# Editing a minibinder against a bacterial 4-oxalocrotonate tautomerase-like domain-containing protein

Target, a bacterial 4-oxalocrotonate tautomerase-like domain-containing protein: MPLVNIKGVGGYLTPDQKKELISKVTEAVLAVEGEGLRDVTWVIVEDVAPGAWGVGGRPVTDVDLRRLASR

Starting minibinder: EDEADRLAAALDRADASSSRRTRRILRAVALAVASVLFRIFLRQNRREERRRVVEELAEDLRDAKEARKFLAMMGISIEVTMDPPPPDSS

The predicted pose of the binder on its target:
Amino acid sequence: MPLVNIKGVGGYLTPDQKKELISKVTEAVLAVEGEGLRDVTWVIVEDVAPGAWGVGGRPVTDVDLRRLASR
Amino acid sequence: EDEADRLAAALDRADASSSRRTRRILRAVALAVASVLFRIFLRQNRREERRRVVEELAEDLRDAKEARKFLAMMGISIEVTMDPPPPDSS
């Protein structure tokens, strides 16, 4: 059964965006696996507090995320 | 400096350890997530950044590695598990 975990740092996604993300991701999975898996396709979207997200063993902050997004 | 290269390397290692089926699903999921992020950029950004994102989505996201790299730049991590069915449905 497909299980998709989507983690975004720092409350990046609004509730409306999370709802759309679940819908879009579910459809993307079914496009690969087939419509028969719709009722067993799970999509989890969660916010990860900046201090709870590590890259290379280092916690990522809001400042770090803005740098990554803007380059 | 471009942190995208460092993130791409990390994503490449994760992708290499995944099954082919999982990679196809990761690609499809990454495209879906990027589509949603496009809407976010539309709200904050105008035509120039929007156009760049759209072009990158159309061209670079054909490859799962490029899609995951783009999402990592946006602070988004995606994990796909094709494990046994969850106990919930029934």

All structures were computed, as was every judgment of whether an edit raised, lowered or preserved binding; nothing was measured.

## Round 1: Arg6→His and Ile40→Leu

Predicted effect of Arg6→His and Ile40→Leu on binding: essentially none. Binder position 6, in helix 1, had no stable target contact with either side chain. In helix 2, Leu40 rested against target Gln17 as isoleucine had, consistent with an exchange between similarly sized hydrophobic residues. The starting design was kept.

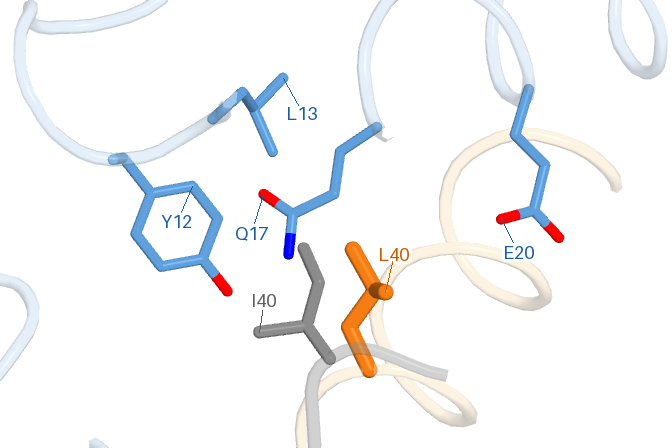
Ile40→Leu beside target Tyr12, Leu13, Gln17 and Glu20, with the old side chain gray, the new one orange and target residues blue. Dashes in these pictures mark polar contacts in a single prediction; the description keeps to bonds found in a majority of the models.

## Round 2: Leu7→Met, Ile40→Val, Asp83→Val and Pro86→Arg

This variant was predicted to bind about as well as the starting design, which was retained. The smaller Val40 still reached target Gln17, and binder position 7 stayed off the interface. In the binder's tail, Val83 kept the backbone hydrogen bond to target Met1 and added packing there, while Arg86 lost proline's contact with that residue.

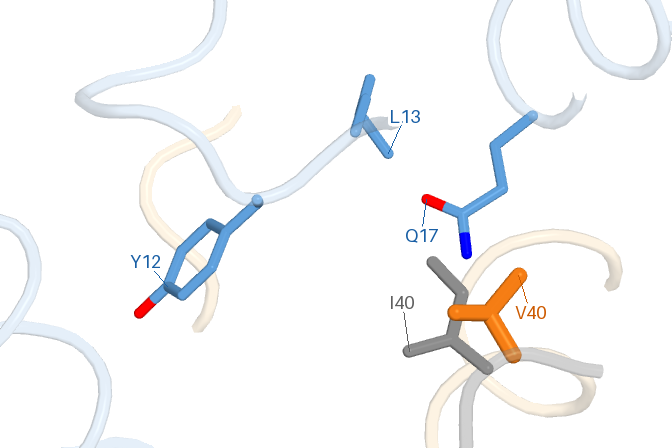
Ile40→Val with target Tyr12, Leu13 and Gln17.

## Round 3: Ser77→Leu

Relative to the starting design, Ser77→Leu strengthened the predicted association. Position 77 lay on the binder strand that paired with the target's sheet. Both residues made a backbone hydrogen bond to target Lys7 and touched target Trp53, but leucine offered the indole ring more nonpolar surface, a likely source of the gain. Binder Arg50 also picked up a hydrogen bond to the backbone of target Arg71. Leu77 was carried forward.

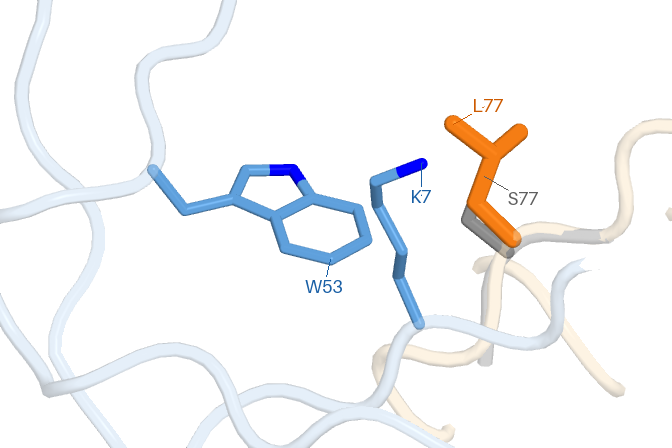
Ser77→Leu with target Lys7 and Trp53.

## Round 4: Arg21→Met, Met73→Ile, Gly75→Glu and Val80→Asp

Predicted direction for these edits together: sharply downward. No reliable bound arrangement emerged, so only the old contacts offered clues. Binder Arg21 had formed a salt bridge with target Glu33, and Met73 had grazed target Leu65 and Leu68. Loop residue Gly75 had hydrogen-bonded through its backbone to target Val9, possibly in a geometry that suited glycine. Asp80 put a charge on the strand where valine had lain near target Leu3 and Val4. No single cause was isolated, and the edits were dropped.

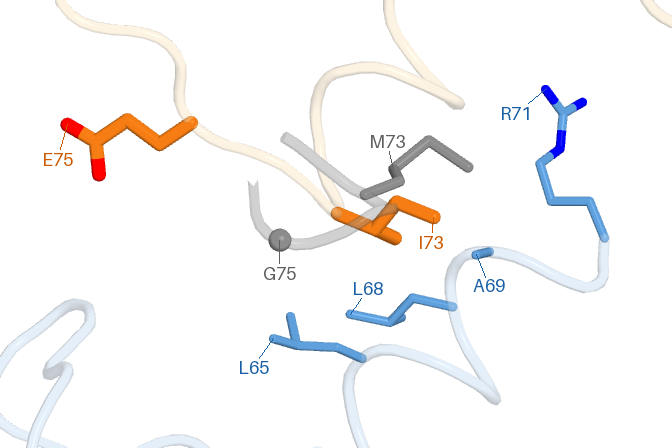
Gly75→Glu and Met73→Ile, overlaid on the earlier design's pose, with target Leu65, Leu68, Ala69 and Arg71.

## Round 5: Arg39→Lys, Met73→Ala, Ile78→Val and Asp83→Pro

The variant behaved as a weaker binder in the prediction and was set aside. In helix 2, Lys39 lost arginine's salt bridge to target Glu20 while staying near the like charge of target Lys24. Pro83, lacking an amide hydrogen, touched target Met1 without the former hydrogen bonds. Ala73 only brushed target Leu65, and Val78 stayed marginal. The lost polar contacts were plausible causes, though their shares could not be separated.

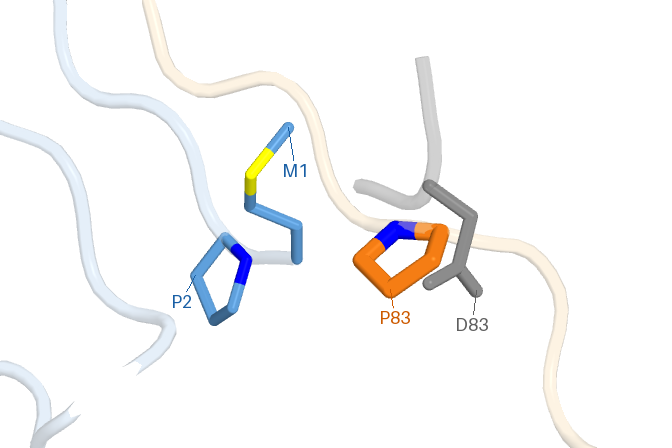
Asp83→Pro with target Met1 and Pro2.

## Round 6: Ile78→Val and Met82→Leu

Compared with the best design so far, Ile78→Val and Met82→Leu left the modelled association about level, and neither was adopted. On the binder strand, Leu82 took over methionine's hydrophobic contact with target Pro2, while Val78 only skimmed target Val4, Asn5 and Ile6. The bond from binder Arg50 to target Arg71 disappeared without evident cost, suggesting that it mattered little.

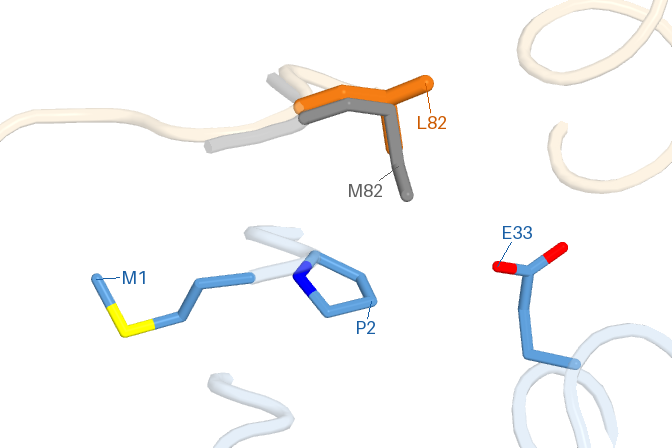
Met82→Leu with target Met1, Pro2 and Glu33.

## Round 7: Ala4→Pro, Ala28→Val, Arg39→Phe and Asp83→Ala

Expected effect of this set on binding: downward, so it was discarded. Binder Phe39 gave up the salt bridge to target Glu20 and found no lasting replacement. Binder Val28 pressed more closely on target Ala28 and Val32, but binder Ile25 and Ala32 lost packing, perhaps because the added bulk shifted helix 2. Pro4 reached target Leu68, though proline can disturb a helix, and Ala83 kept the backbone pairing with target Met1.

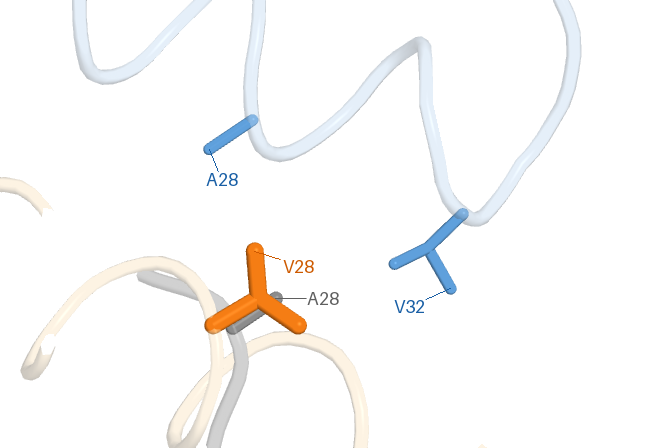
Binder Ala28→Val with target Ala28 and Val32.

## Round 8: Met73→Ile and Val80→Met

This variant was modelled as a poorer binder than the best design so far and was not kept. Both side chains made closer contact, Ile73 in helix 4 with target Leu68 and Met80 on the strand with target Val4. Binder Val29, however, lost its hold on that same Val4. The longer methionine may have displaced it, although the branched isoleucine could also have suited its helix less well.

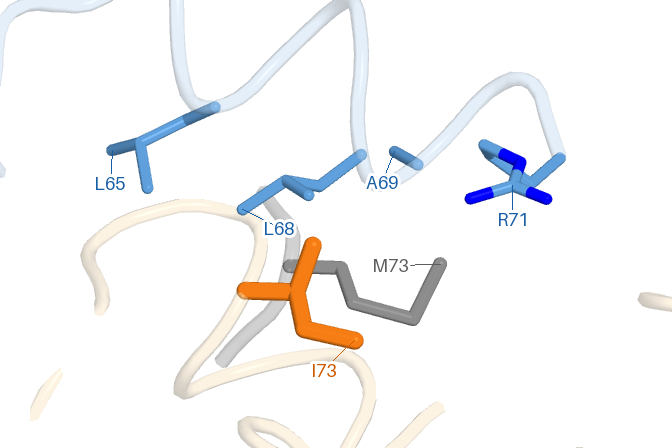
Met73→Ile with target Leu65, Leu68, Ala69 and Arg71.

## Round 9: Arg21→Gly

Arg21→Gly did not appreciably alter the predicted association. Removing this helix 2 side chain erased both its packing and its salt bridge with target Glu33, so that pairing appeared dispensable. Exposed salt bridges often add little because water solvates the separated charges well. The best design so far retained Arg21.

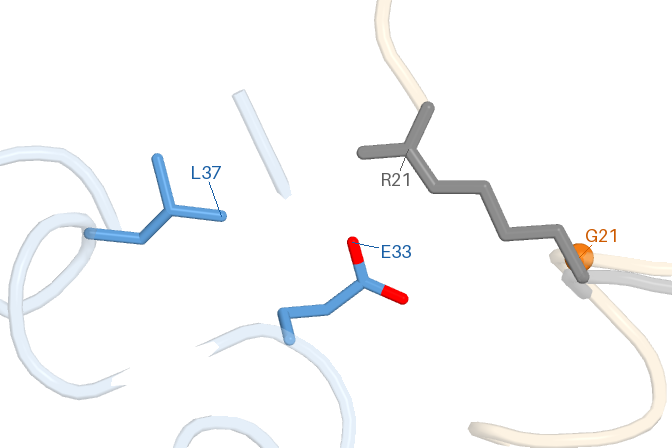
Arg21→Gly with target Glu33 and Leu37.

## Round 10: Ala4→Glu and Glu79→Gln

Computed shift in binding with Ala4→Glu and Glu79→Gln: none to speak of. On the binder strand, Gln79 kept the backbone bond to target Asn5 and replaced the salt bridge to target Lys7 with a neutral hydrogen bond. Binder Glu4 made no persistent contact. Binder Asp83 lost its backbone pairing with target Met1, apparently without penalty. Neither edit was retained.

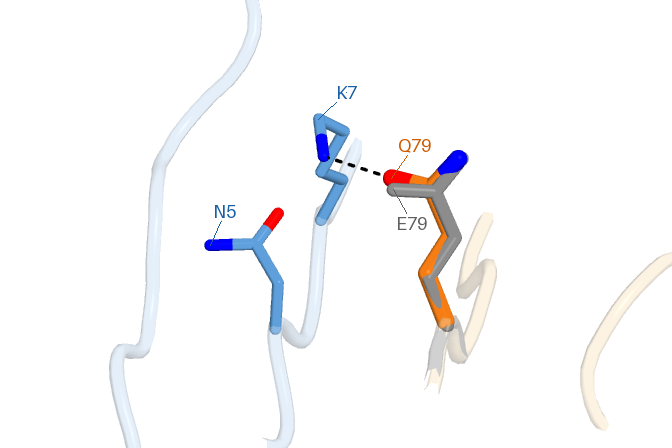
Glu79→Gln with target Asn5 and Lys7.

## Round 11: Val29→Ala and Phe41→Tyr

The variant came out as a predicted equal of the best design so far, which stayed in place. In helix 2, Ala29 largely withdrew from target Val4 and Val25. Binder Ala32 gained contact with target Val25, and binder Ile25 moved from target Val32 to target Val29, a repacking that may have compensated. Tyr41, like phenylalanine, only grazed target Ala69.

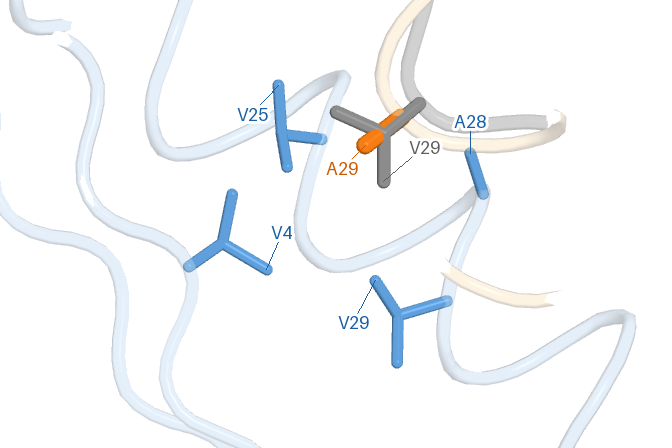
Binder Val29→Ala with target Val4, Val25, Ala28 and Val29.

## Round 12: Glu3→Asp, Leu77→Met, Glu79→Ala and Thr81→Ser

Together these edits left the modelled association much as it was, and none was carried forward. Binder Met77, Ala79 and Ser81 preserved the backbone bonds to target Lys7, Asn5 and Leu3, respectively, and methionine still covered target Trp53. Binder Asp3 lost the salt bridge to target Arg58, and Ala79 the one to target Lys7. The strand seemed to depend more on backbone pairing and a hydrophobic residue at 77 than on charge.

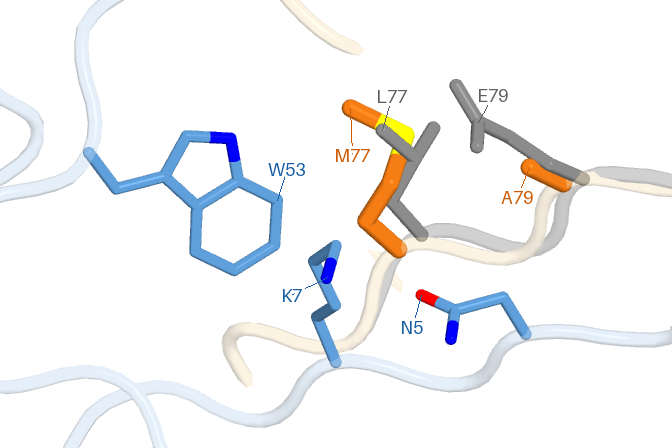
Leu77→Met and Glu79→Ala with target Asn5, Lys7 and Trp53.

## Round 13: Arg21→Lys and Asp83→Asn

Predicted direction for Arg21→Lys and Asp83→Asn: flat. Binder Lys21 lay against target Glu33 without a salt bridge, in line with the tolerance of glycine there. Binder Asn83 touched target Met1 and hydrogen-bonded to its backbone, so a negative charge seemed unnecessary at this spot. The best design so far was unchanged.

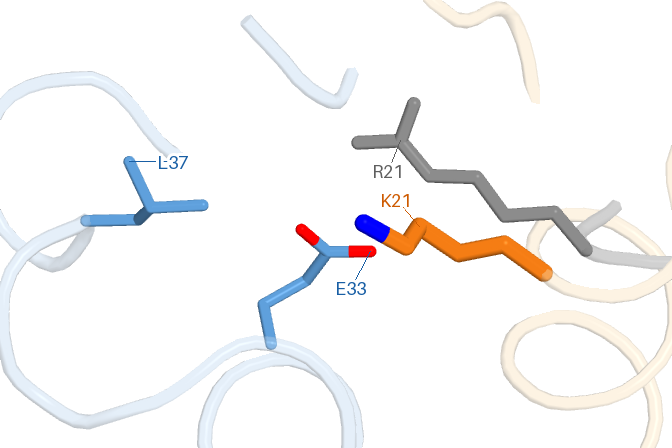
Arg21→Lys with target Glu33 and Leu37.

## Round 14: Glu1→Ser and Glu3→Leu

This variant behaved as an improved binder in the prediction. In helix 1, binder Leu3 traded glutamate's salt bridge with target Arg58 for hydrophobic contact with target Val55. Binder position 1 had no regular contact before or after. Covering nonpolar surface was the likelier explanation, but the edits were not tested separately, and both removed negative charge. Both were carried forward.

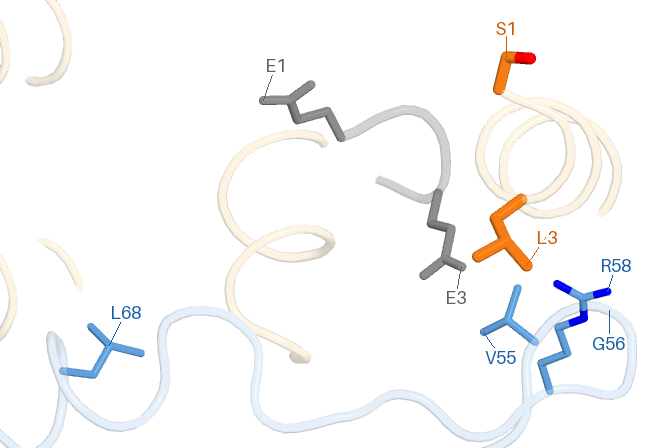
Glu3→Leu and Glu1→Ser with target Val55, Gly56, Arg58 and Leu68.

## Round 15: Val36→Arg

Relative to the best design so far, Val36→Arg weakened the predicted association. Valine in helix 2 had nestled against target Glu20, Leu21 and Lys24. Arginine kept those neighbors and formed a salt bridge to target Glu20, but binder Arg39 lost its own. The bridge had merely changed hands, while a bulky cation now sat beside the target's leucine and lysine, probably a poorer fit. Val36 was kept.

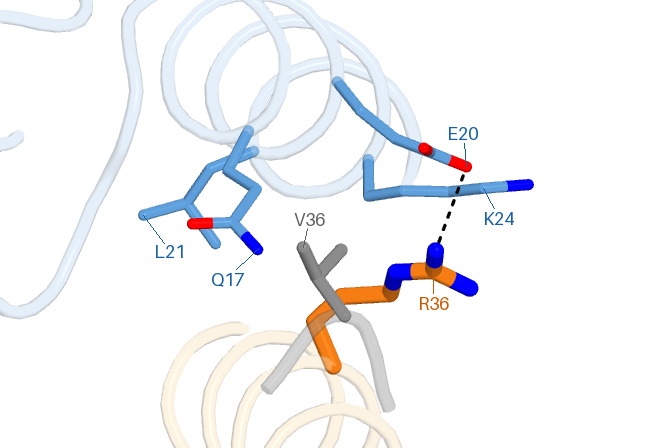
Val36→Arg with target Gln17, Glu20, Leu21 and Lys24.

## Round 16: Val29→Tyr, Phe41→Ile, Met82→Phe and Asp83→Tyr

Expected effect of this combination on binding: steeply downward, and it was dropped. The complex could not be modelled with confidence. Binder Val29 had fitted against target Val4 and Val25, and Met82 against target Pro2, so aromatic rings may have overcrowded either site. Binder Phe41 had lacked a stable contact and Asp83 had only brushed target Met1, but edits there could not be excluded as causes.

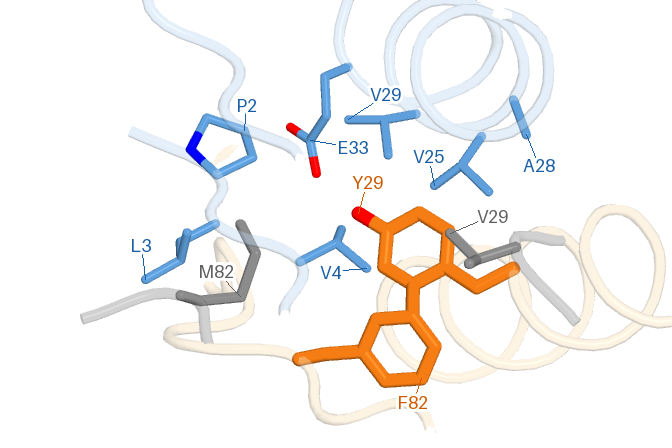
Binder Val29→Tyr and Met82→Phe, overlaid on the earlier design's pose, with target Pro2, Leu3, Val4, Val25, Ala28, Val29 and Glu33.

## Round 17: Ala16→Glu, Gln44→Glu, Ala72→Leu and Met82→Leu

The variant was computed to be a stronger binder and became the best design so far. Binder Glu44, in helix 2, came just within reach of the oppositely charged target Arg66, and Leu72, in helix 4, lightly touched target Leu65. Glu16 stayed off the interface. Leu82 kept the contact with target Pro2, as in round 6, where no gain had appeared. The new contacts were chemically compatible but too faint to explain the improvement clearly.

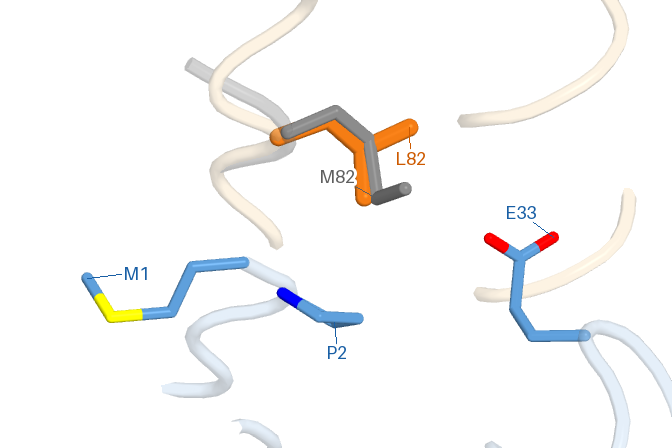
Met82→Leu with target Met1, Pro2 and Glu33.

## Round 18: Val29→Ala and Phe38→Leu

Val29→Ala and Phe38→Leu weakened the modelled association and were not adopted. Binder Ala29 again drew back from target Val4 and Val25, with repacking similar to that in round 11. Binder position 38 had no stable target contact with either residue, yet neighboring Leu37 lost contact with target Tyr12. Because Ala29 had been tolerated earlier, the decline may have come from Leu38 altering support for helix 2, or from the changed background.

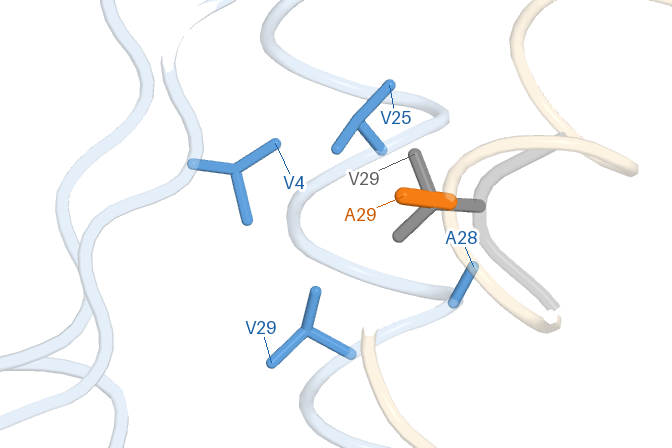
Binder Val29→Ala with target Val4, Val25, Ala28 and Val29.

## The final design and what the target favors

The best design overall came from round 17 and carried Glu1→Ser, Glu3→Leu, Ala16→Glu, Gln44→Glu, Ala72→Leu, Ser77→Leu and Met82→Leu. It was predicted to bind far better than the start, with a confidently modelled interface.

Final sequence: SDLADRLAAALDRADESSSRRTRRILRAVALAVASVLFRIFLRENRREERRRVVEELAEDLRDAKEARKFLLMMGILIEVTLDPPPPDSS

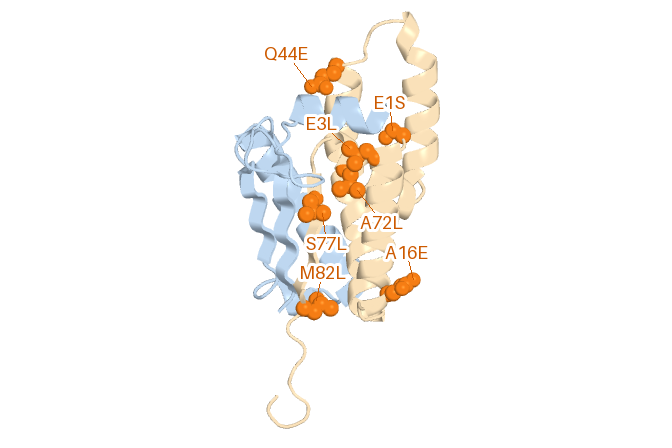
The final complex, with the target pale blue, the binder pale orange and side chains that differ from the start as orange spheres.

The predictions favored a binder that extended the target's sheet, with backbone bonds from binder Gly75, Leu77, Glu79 and Thr81 to target Val9, Lys7, Asn5 and Leu3. The clearest side-chain preference was leucine at 77 against target Trp53, with methionine also tolerated. Methionine or leucine suited position 82 against target Pro2. Leucine at binder position 3 accompanied another gain, meeting target Val55 at first and target Leu68 in the final model.

Along helix 2, the models favored compact hydrophobic residues: binder Val29 against target Val4 and Val25, Val33 and Val36 against target Leu21, Leu37 against target Tyr12 and Leu13, and isoleucine, leucine or valine at 40 against target Gln17. Binder Arg39 looked worth keeping, since its salt bridge to target Glu20 was lost in rounds 5, 7 and 15, each predicted to bind worse, though never as the only change. The bridges from binder positions 3, 21 and 79 appeared expendable.

The predictions argued most directly against arginine at binder position 36. With less certainty, because these edits came in groups, they also disfavored aromatic bulk at 29 or 82, a charge at 75, and replacing Met73 or Val80.